# Nanobody design against a myxococcal tRNA methyltransferase

The target is tRNA (guanine-N(7)-)-methyltransferase from Myxococcia, possibly a single domain of it.

Target sequence: MSSRRVRQHVNPLRSDLLSIDDVPRVEGPPGASLEVELGSAEAHFLMDRAVETPDRHYVGIEIRIEMVHKANREAAHRGLAGKVRSVFANISVDMPRLFAPHSVSRFFVNFPDPWFKERQHKRRVIDPSLVDDMLDALVDGGEIYVNTDIFELALDAMQALEMNPGVRNVLSPWTFLRQSVFSSRSRRERQCERDGTKIWRLAYRRA

Starting nanobody: DVQLVESGGGLVQPGGSLRLSCAASESILRGNAMAWYRQGPGEQRELVAVISSDGITIYADSVKGRFTISRDNAKNMVYLLMSNLRPEDTAVYYCNRNLLPPWGQGTQVTVSS

In silico complex, binder last:
Amino acid sequence: MSSRRVRQHVNPLRSDLLSIDDVPRVEGPPGASLEVELGSAEAHFLMDRAVETPDRHYVGIEIRIEMVHKANREAAHRGLAGKVRSVFANISVDMPRLFAPHSVSRFFVNFPDPWFKERQHKRRVIDPSLVDDMLDALVDGGEIYVNTDIFELALDAMQALEMNPGVRNVLSPWTFLRQSVFSSRSRRERQCERDGTKIWRLAYRRA
Amino acid sequence: DVQLVESGGGLVQPGGSLRLSCAASESILRGNAMAWYRQGPGEQRELVAVISSDGITIYADSVKGRFTISRDNAKNMVYLLMSNLRPEDTAVYYCNRNLLPPWGQGTQVTVSS
């Protein structure tokens, strides 16, 4: 454990994850679409996606190692180990090592945490740097979907996306999508729909 | 009076094709994305396809590669070309602006042997 991580206001449990050098390169079979969820938790959303569209490959990126393990055990239990994989990595720094350019068909960011423990630079999950990283990884015409029940997070994400000339809002500039294109639901998404809680939905496509 | 009128539905065999039309006032269409939704018997409404005012499209996975959304802004029309139809495409189809009023009556598509 490095002294910098302990002394720099970093959560030691998560800082130790950043010290691990081996971040795998994520690839699907040639010709298969790859869909990626950033902050995938237990990967329930991706497993639903795999049932709905079984000819694609699904990868979740998650920094909580216990959730990564749980997701991969469940994928194996359900016979999905060749289609759904959870990967232990930090989306703030590891995206270029995870994905080749023009390799991802869709990114999903479902209900990101409102607060990241790295104060100034990690308060916003979706910032201009992450948008650049997603764009570099996306295929032509690839899509980005963001869903949250927190309006200020939705606005921060919208600003980062709208200011990037490489992506276009699928509706009109600065416009929320009022219904998901997908039948798959994240766990928080189902809760919001049951409770009548507003979900702020963003949908963008690589220009 | 601001109206949306869907048409072009009907009974078709599996593998068949239909073209749906949506006539809408300029005040609904100008500068706005338009979408097709569908609702099968006893089911929740499903978003099928979206087209932006300048032609950017997205599709539900269940229809991608089979359906094509298009628009003709000069004629105030939105279209949905449906190919290789399946029984699960059976539904009432609605054209709408991002779930905002007004709504048309929809047009029934039935895919049956």
């Amino acid at each position: 454990m490095s002294s910098r991580r302990v002394r720099q206001h970093v959560n030691p449990l998560r800082s130790d994850l950043l010290s691990i050098d081996d971040v795998p390169r994520v690839e699907g079979p040639p010709g298969a679409s790859l869909e990626v969820e950033l902050g995938s938790a237990e990967a329930h959303f991706l497993m639903d996606r795999a049932v709905e569209t079984p000819d694609r490959h699904y990868v979740g990126i998650e920094i909580r190692i216990e959730m990564v393990h749980k997701a991969n055990r469940e994928a194996a239990h359900r016979g999905l180990a060749g289609k759904v994989r959870s990967v232990f990595a930090n989306i703030s720094v590891d995206m270029p090592r995870l994905f080749a350019p023009h390799s991802v068909s869709r990114f999903f960011v479902n209900f990101p945490d409102p607060w990241f423990k790295e104060r100034q630079h990690k308060r916003r999950v979706i910032d201009p740097s992450l948008v650049d990283d997603m764009l570099d990884a996306l295929v032509d015409g690839g899509e980005i979907y963001v869903n949250t029940d927190i309006f200020e997070l939705a606005l921060d994400a919208m600003q980062a996306l709208e200011m990037n000339p490489g992506v276009r809002n699928v509706l009109s500039p600065w416009t929320f999508l009022r219904q998901s294109v997908f039948s798959s639901r994240s766990r928080r998404e189902r809760q919001c729909e049951r409770d009548g809680t507003k979900i702020w939905r963003l949908a963008y496509r690589r220009a | 009076d601001v109206q949306l009128v869907e048409s072009g539905g009907g009974l078709v065999q599996p593998g068949g094709s239909l073209r749906l039309s949506c006539a809408a006032s300029e005040s609904i269409l100008r500068g706005n994305a338009m979408a097709w939704y569908r609702q099968g018997p006893g089911e929740q409404r499903e978003l099928v396809a979206v087209i932006s005012s300048d032609g950017i499209t997205i599709y539900a996975d269940s229809v991608k590669g089979r359906f094509t959304i298009s628009r003709d802004n000069a004629k105030n029309m939105v279209y949905l070309l449906m190919s290789n139809l399946r029984p699960e495409d059976t539904a009432v189809y609605y054209c709408n602006r991002n779930l905002l009023p007004p709504w048309g009556q929809g047009t029934q598509v039935t895919v049956s042997s």

Numbering runs sequentially along each chain and follows no antibody scheme. The site centers on the target loop from V170 to F182, flanked by strand residues R168 and R205, and extends to a charged patch around R49, R56 and R106. None of these nanobodies has been made or assayed, so all structures and binding effects are predictions.

Each step mutates the reference, the best design so far, which is initially the starting nanobody.

## Step 1: N98Q and L100G

Predicted binding is much weaker. In the reference's CDR3, N98 hydrogen-bonds to the backbone of target F176 and R178, and both N98 and L100 rest against R178. The variant has no reliable pose. A longer amide may misplace the hydrogen bonds, and glycine removes a packing side chain, but their effects cannot be separated.

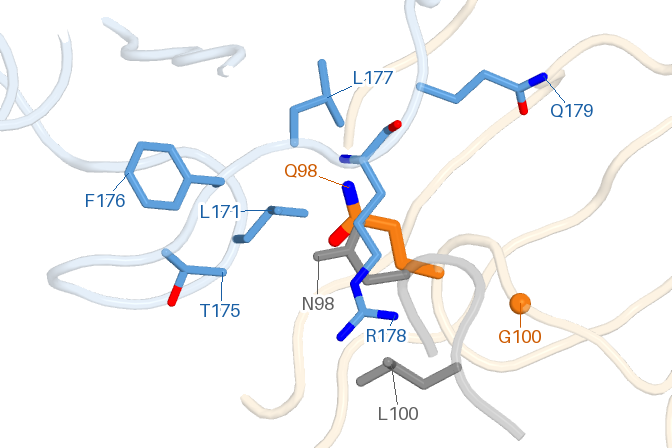
N98Q and L100G near target F176 and R178, with old side chains gray, new ones orange and target residues blue. Dashes in these pictures mark polar contacts in a single prediction; the discussion ignores those that don't recur across predictions.

## Step 2: A33S

This mutation is computed to be strongly unfavorable. CDR1 residue A33 lies against target L171, whereas the serine variant cannot be placed with confidence. A hydroxyl beside leucine probably sheds water without finding a hydrogen-bond partner.

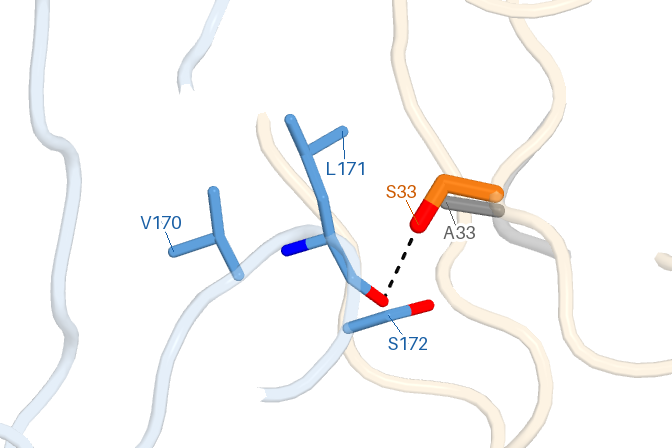
A33S beside target V170, L171 and S172.

## Step 3: N32S and I56E

The variant is predicted to bind far more weakly. CDR1 residue N32 only grazes target S172, while CDR2 residue I56 packs against target R168 and R205. Glutamate might seem suited to two arginines, yet no dependable pose emerges. Nonpolar packing may matter more here than charge, although N32S could also be responsible.

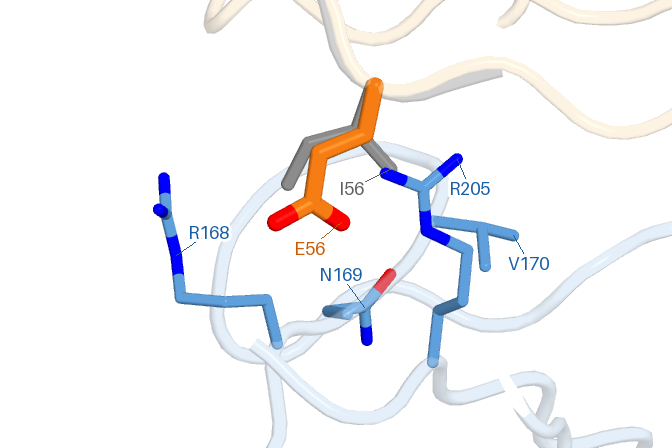
I56E overlaid on the reference pose, near target R168, V170 and R205.

## Step 4: S53N

Predicted binding is much stronger, and this variant becomes the reference. Both serine and asparagine at this CDR2 position make only marginal contact with target L171, so the contacts do not explain the gain.

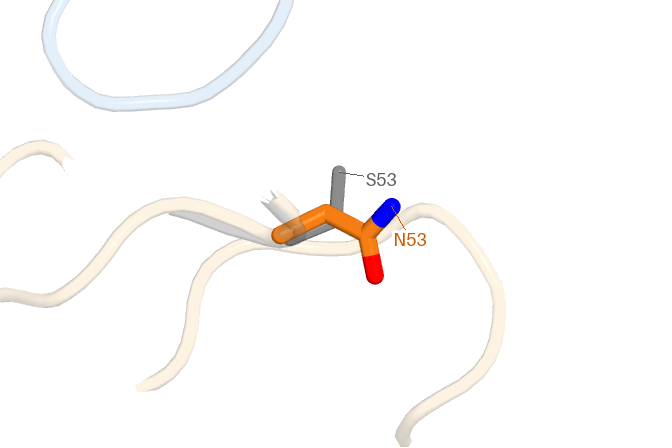
S53N, with no target residue close enough to be drawn.

## Step 5: A33I and L99D

Together these are predicted to weaken binding greatly. In the reference, A33 meets target L171, and CDR3 residue L99 lies against target R178 and Q179. The variant's placement is uncertain. Branched isoleucine may crowd L171, or aspartate may be costly to desolvate despite the nearby arginine.

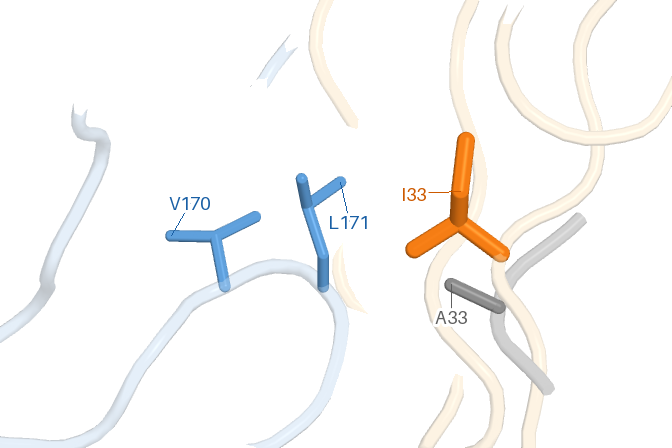
A33I beside target V170 and L171.

## Step 6: L100A

The computed effect is strongly unfavorable. Binder L100 leans on target R178, and with alanine there is no trustworthy pose. A methyl group is probably too short to cover the aliphatic part of the arginine. The same loss may contribute in step 1.

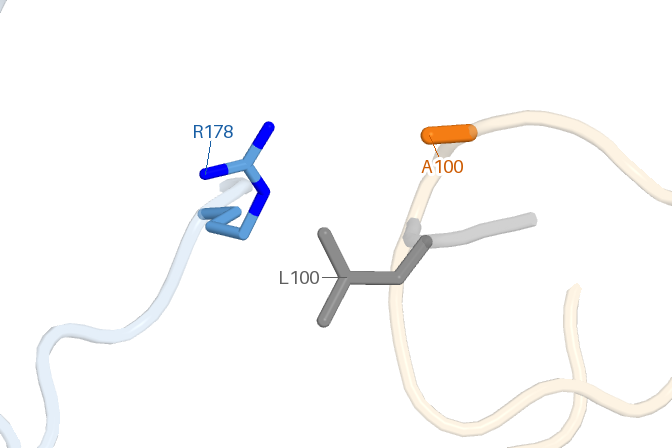
L100A overlaid on the reference pose, beside target R178.

## Step 7: S52R

Predicted binding becomes far weaker. The small CDR2 residue S52 sits against target L171, and the arginine variant has no well-defined position on the target. Its bulk may not fit, and its positive charge may be unwelcome near target R168.

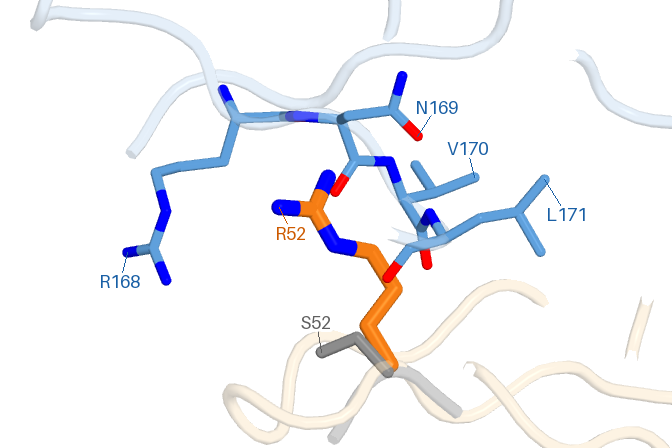
S52R overlaid on the reference pose, near target R168 to L171.

## Step 8: I56L and L100I

This variant is predicted to bind more tightly, and both mutations join S53N in the reference. Binder I56 contacts target V170 and R205 in the preceding model, and L56 keeps both while also reaching R168. Binder I100 packs against target R178 as leucine does. Both swaps preserve size and hydrophobicity while moving a branch point, which may refine the fit, but neither can be credited alone.

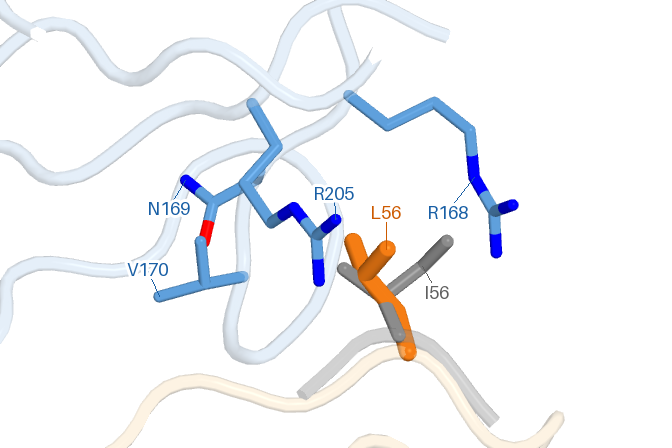
I56L among target R168, N169, V170 and R205.

## Step 9: I58V

The mutation is predicted to weaken binding sharply. CDR2 residue I58 rests on target V170, while valine touches both V170 and V181. Elsewhere, binder N98 gains a backbone hydrogen bond to target R178 and loses its packing against L171. These changes do not clearly account for so large a loss, though the shorter side chain may let the nanobody settle less favorably.

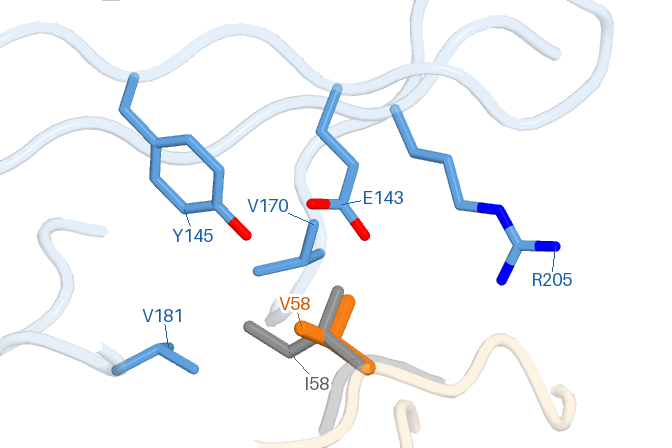
I58V near target Y145, V170, V181 and R205.

## Step 10: A33L and V50S

The pair is computed to be highly unfavorable. Binder A33 packs against target L171, and CDR2 residue V50 just brushes V170 and L171. No reliable complex is obtained for the variant. Leucine may overfill the space at 33, while serine may make a nonpolar neighborhood too polar.

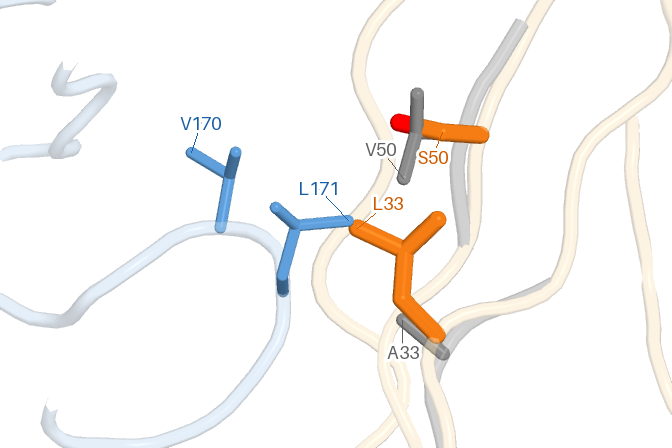
A33L and V50S overlaid on the reference pose, beside target V170 and L171.

## Step 11: V50I and N98Q

Much weaker binding is predicted. Binder V50 lies at the fringe of target V170 and L171, whereas N98 packs against L171 and R178 and hydrogen-bonds to the loop backbone. Each mutation adds one carbon, and the resulting pose is uncertain. N98Q is shared with step 1, which makes it a suspect, but it is never tried alone.

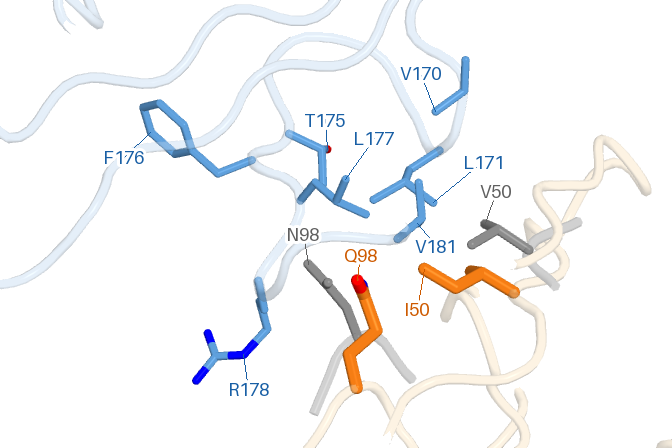
V50I and N98Q near target V170, L171, F176 and R178.

## Step 12: I58R

With arginine, the nanobody is predicted to bind far more weakly. The nonpolar contact between binder I58 and target V170 gives way to an unresolved pose. A long cation probably suits neither that valine nor the neighboring target R205, even with target E143 nearby.

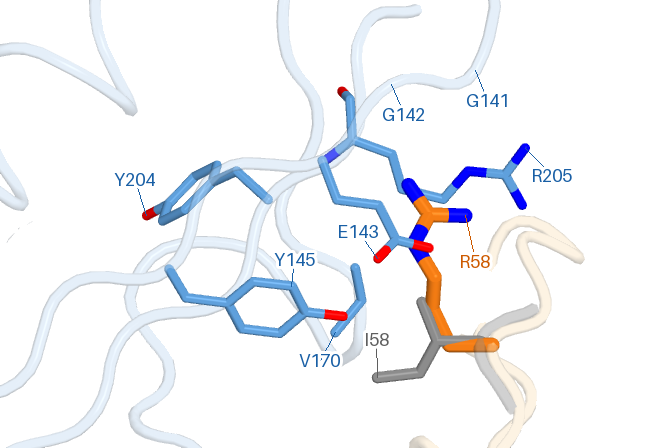
I58R overlaid on the reference pose, near target E143, Y145, V170 and R205.

## Step 13: L56I and I58V

Predicted binding is far weaker. In the reference, L56 spans target R168, V170 and R205, and I58 shares V170. The variant cannot be placed reliably. It reverses part of step 8 and repeats I58V, which on the evidence of step 9 could be enough to cause the loss.

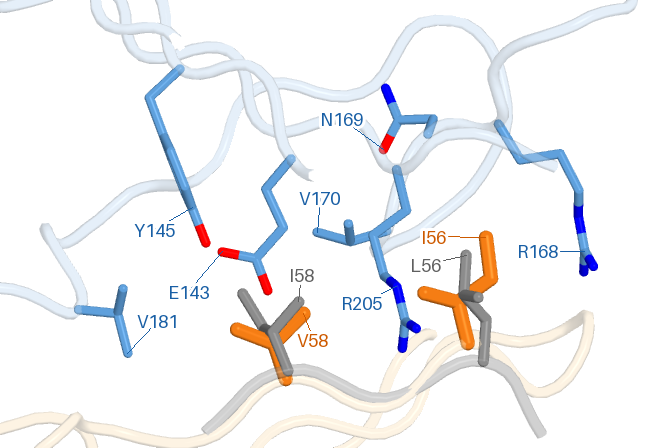
L56I and I58V overlaid on the reference pose, near target R168, V170, V181 and R205.

## Step 14: N98D

This substitution is computed to be very unfavorable. Binder N98 hydrogen-bonds to the backbone of target F176 and R178, and the aspartate variant has no convincing pose. Aspartate has nearly the same shape but is charged and lacks the amide NH2. This suggests that the loop needs a hydrogen-bond donor, which attraction to R178 cannot replace.

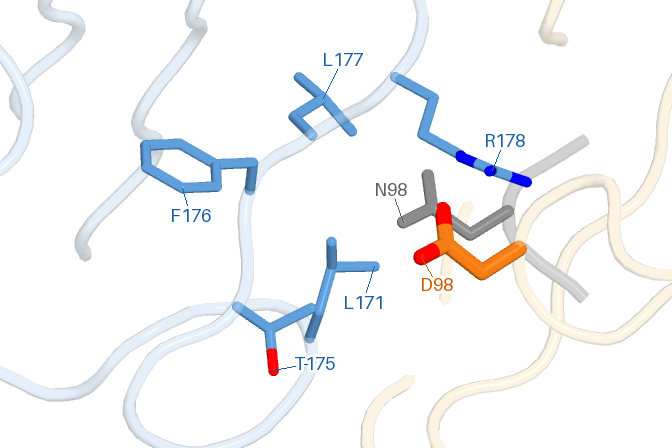
N98D beside target L171 and T175 to R178.

## Step 15: I58F and L99G

These mutations are predicted to weaken binding severely. Binder I58 and L99 contact target V170 and R178 respectively, and the variant's contacts cannot be assigned with confidence. An aromatic ring may be too bulky at 58, and glycine may loosen CDR3. Either or both could be responsible.

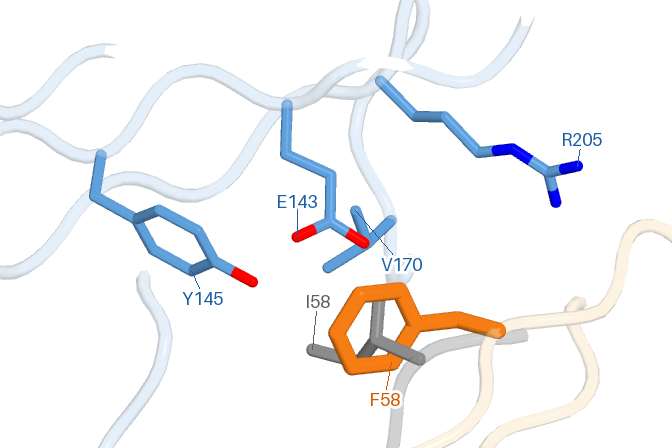
I58F near target E143, Y145, V170 and R205.

## Step 16: L99N

Predicted binding is stronger, and the mutation is kept. Binder L99 packs against target R178, whereas N99 only skims R178 and Q179. Framework residue Y37 now meets target Q179, and binder N98 adds a backbone hydrogen bond to R178. The benefit may be indirect, with a polar residue letting its neighbors settle against the loop. That hydrogen bond also appears in step 9, so it does not by itself ensure a gain.

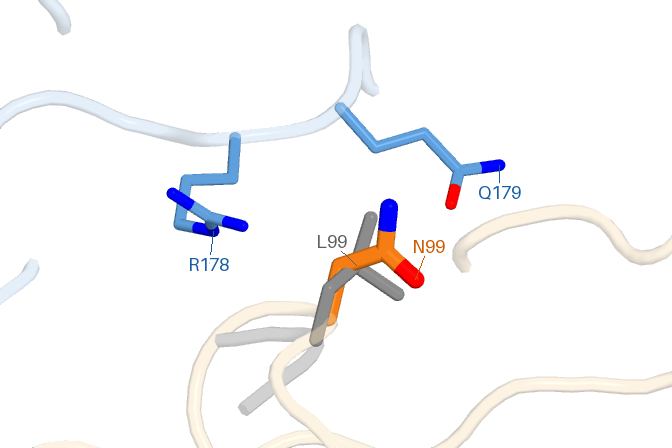
L99N beside target R178 and Q179.

## The final design: S53N, I56L, L99N and L100I

The step 16 variant is the best overall. It has a confidently modelled interface and is predicted to bind much more tightly than the starting nanobody.

Final sequence: DVQLVESGGGLVQPGGSLRLSCAASESILRGNAMAWYRQGPGEQRELVAVISNDGLTIYADSVKGRFTISRDNAKNMVYLLMSNLRPEDTAVYYCNRNNIPPWGQGTQVTVSS

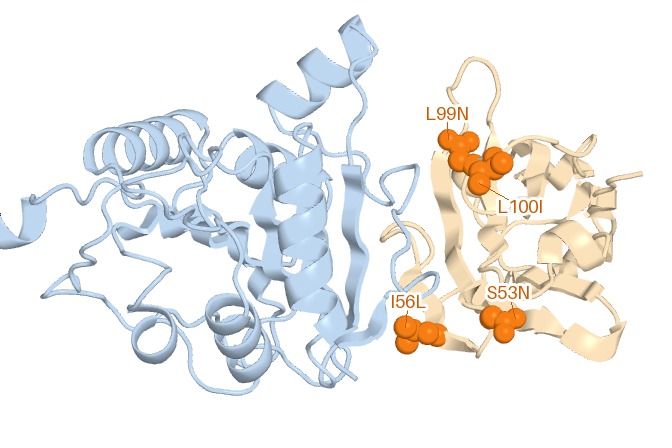
The final complex, with the target pale blue, the binder pale orange and side chains that differ from the start as orange spheres.

## What this target wants from a binder

In CDR3, the predictions favor asparagine at 98 to hydrogen-bond with the backbone of target F176 and R178, and a large aliphatic residue at 100 to cover R178. At 99 they prefer asparagine to leucine, despite its lighter contact.

Around target V170, L171 and R205, they favor closely sized side chains: alanine at binder position 33, a small residue such as serine at 52, isoleucine at 58, and leucine at 56 when paired with I100. Asparagine at 53 is strongly favored for reasons the contacts do not reveal.

Other modelled contacts are never varied. Binder D54 forms a salt bridge with target R168, and binder D61 with target R49, R56 and R106. Binder T57 and R45 make backbone hydrogen bonds to target R205 and Q179 respectively, while framework Y37 and L47 pack against Q179.

The predictions disfavor a hydroxyl at 33, a shortened side chain at 58 or 100, and, less certainly, extra bulk at 33, 58 or 98. Although the site is rich in arginine, every variant that adds a charge of either sign is predicted to bind much more weakly.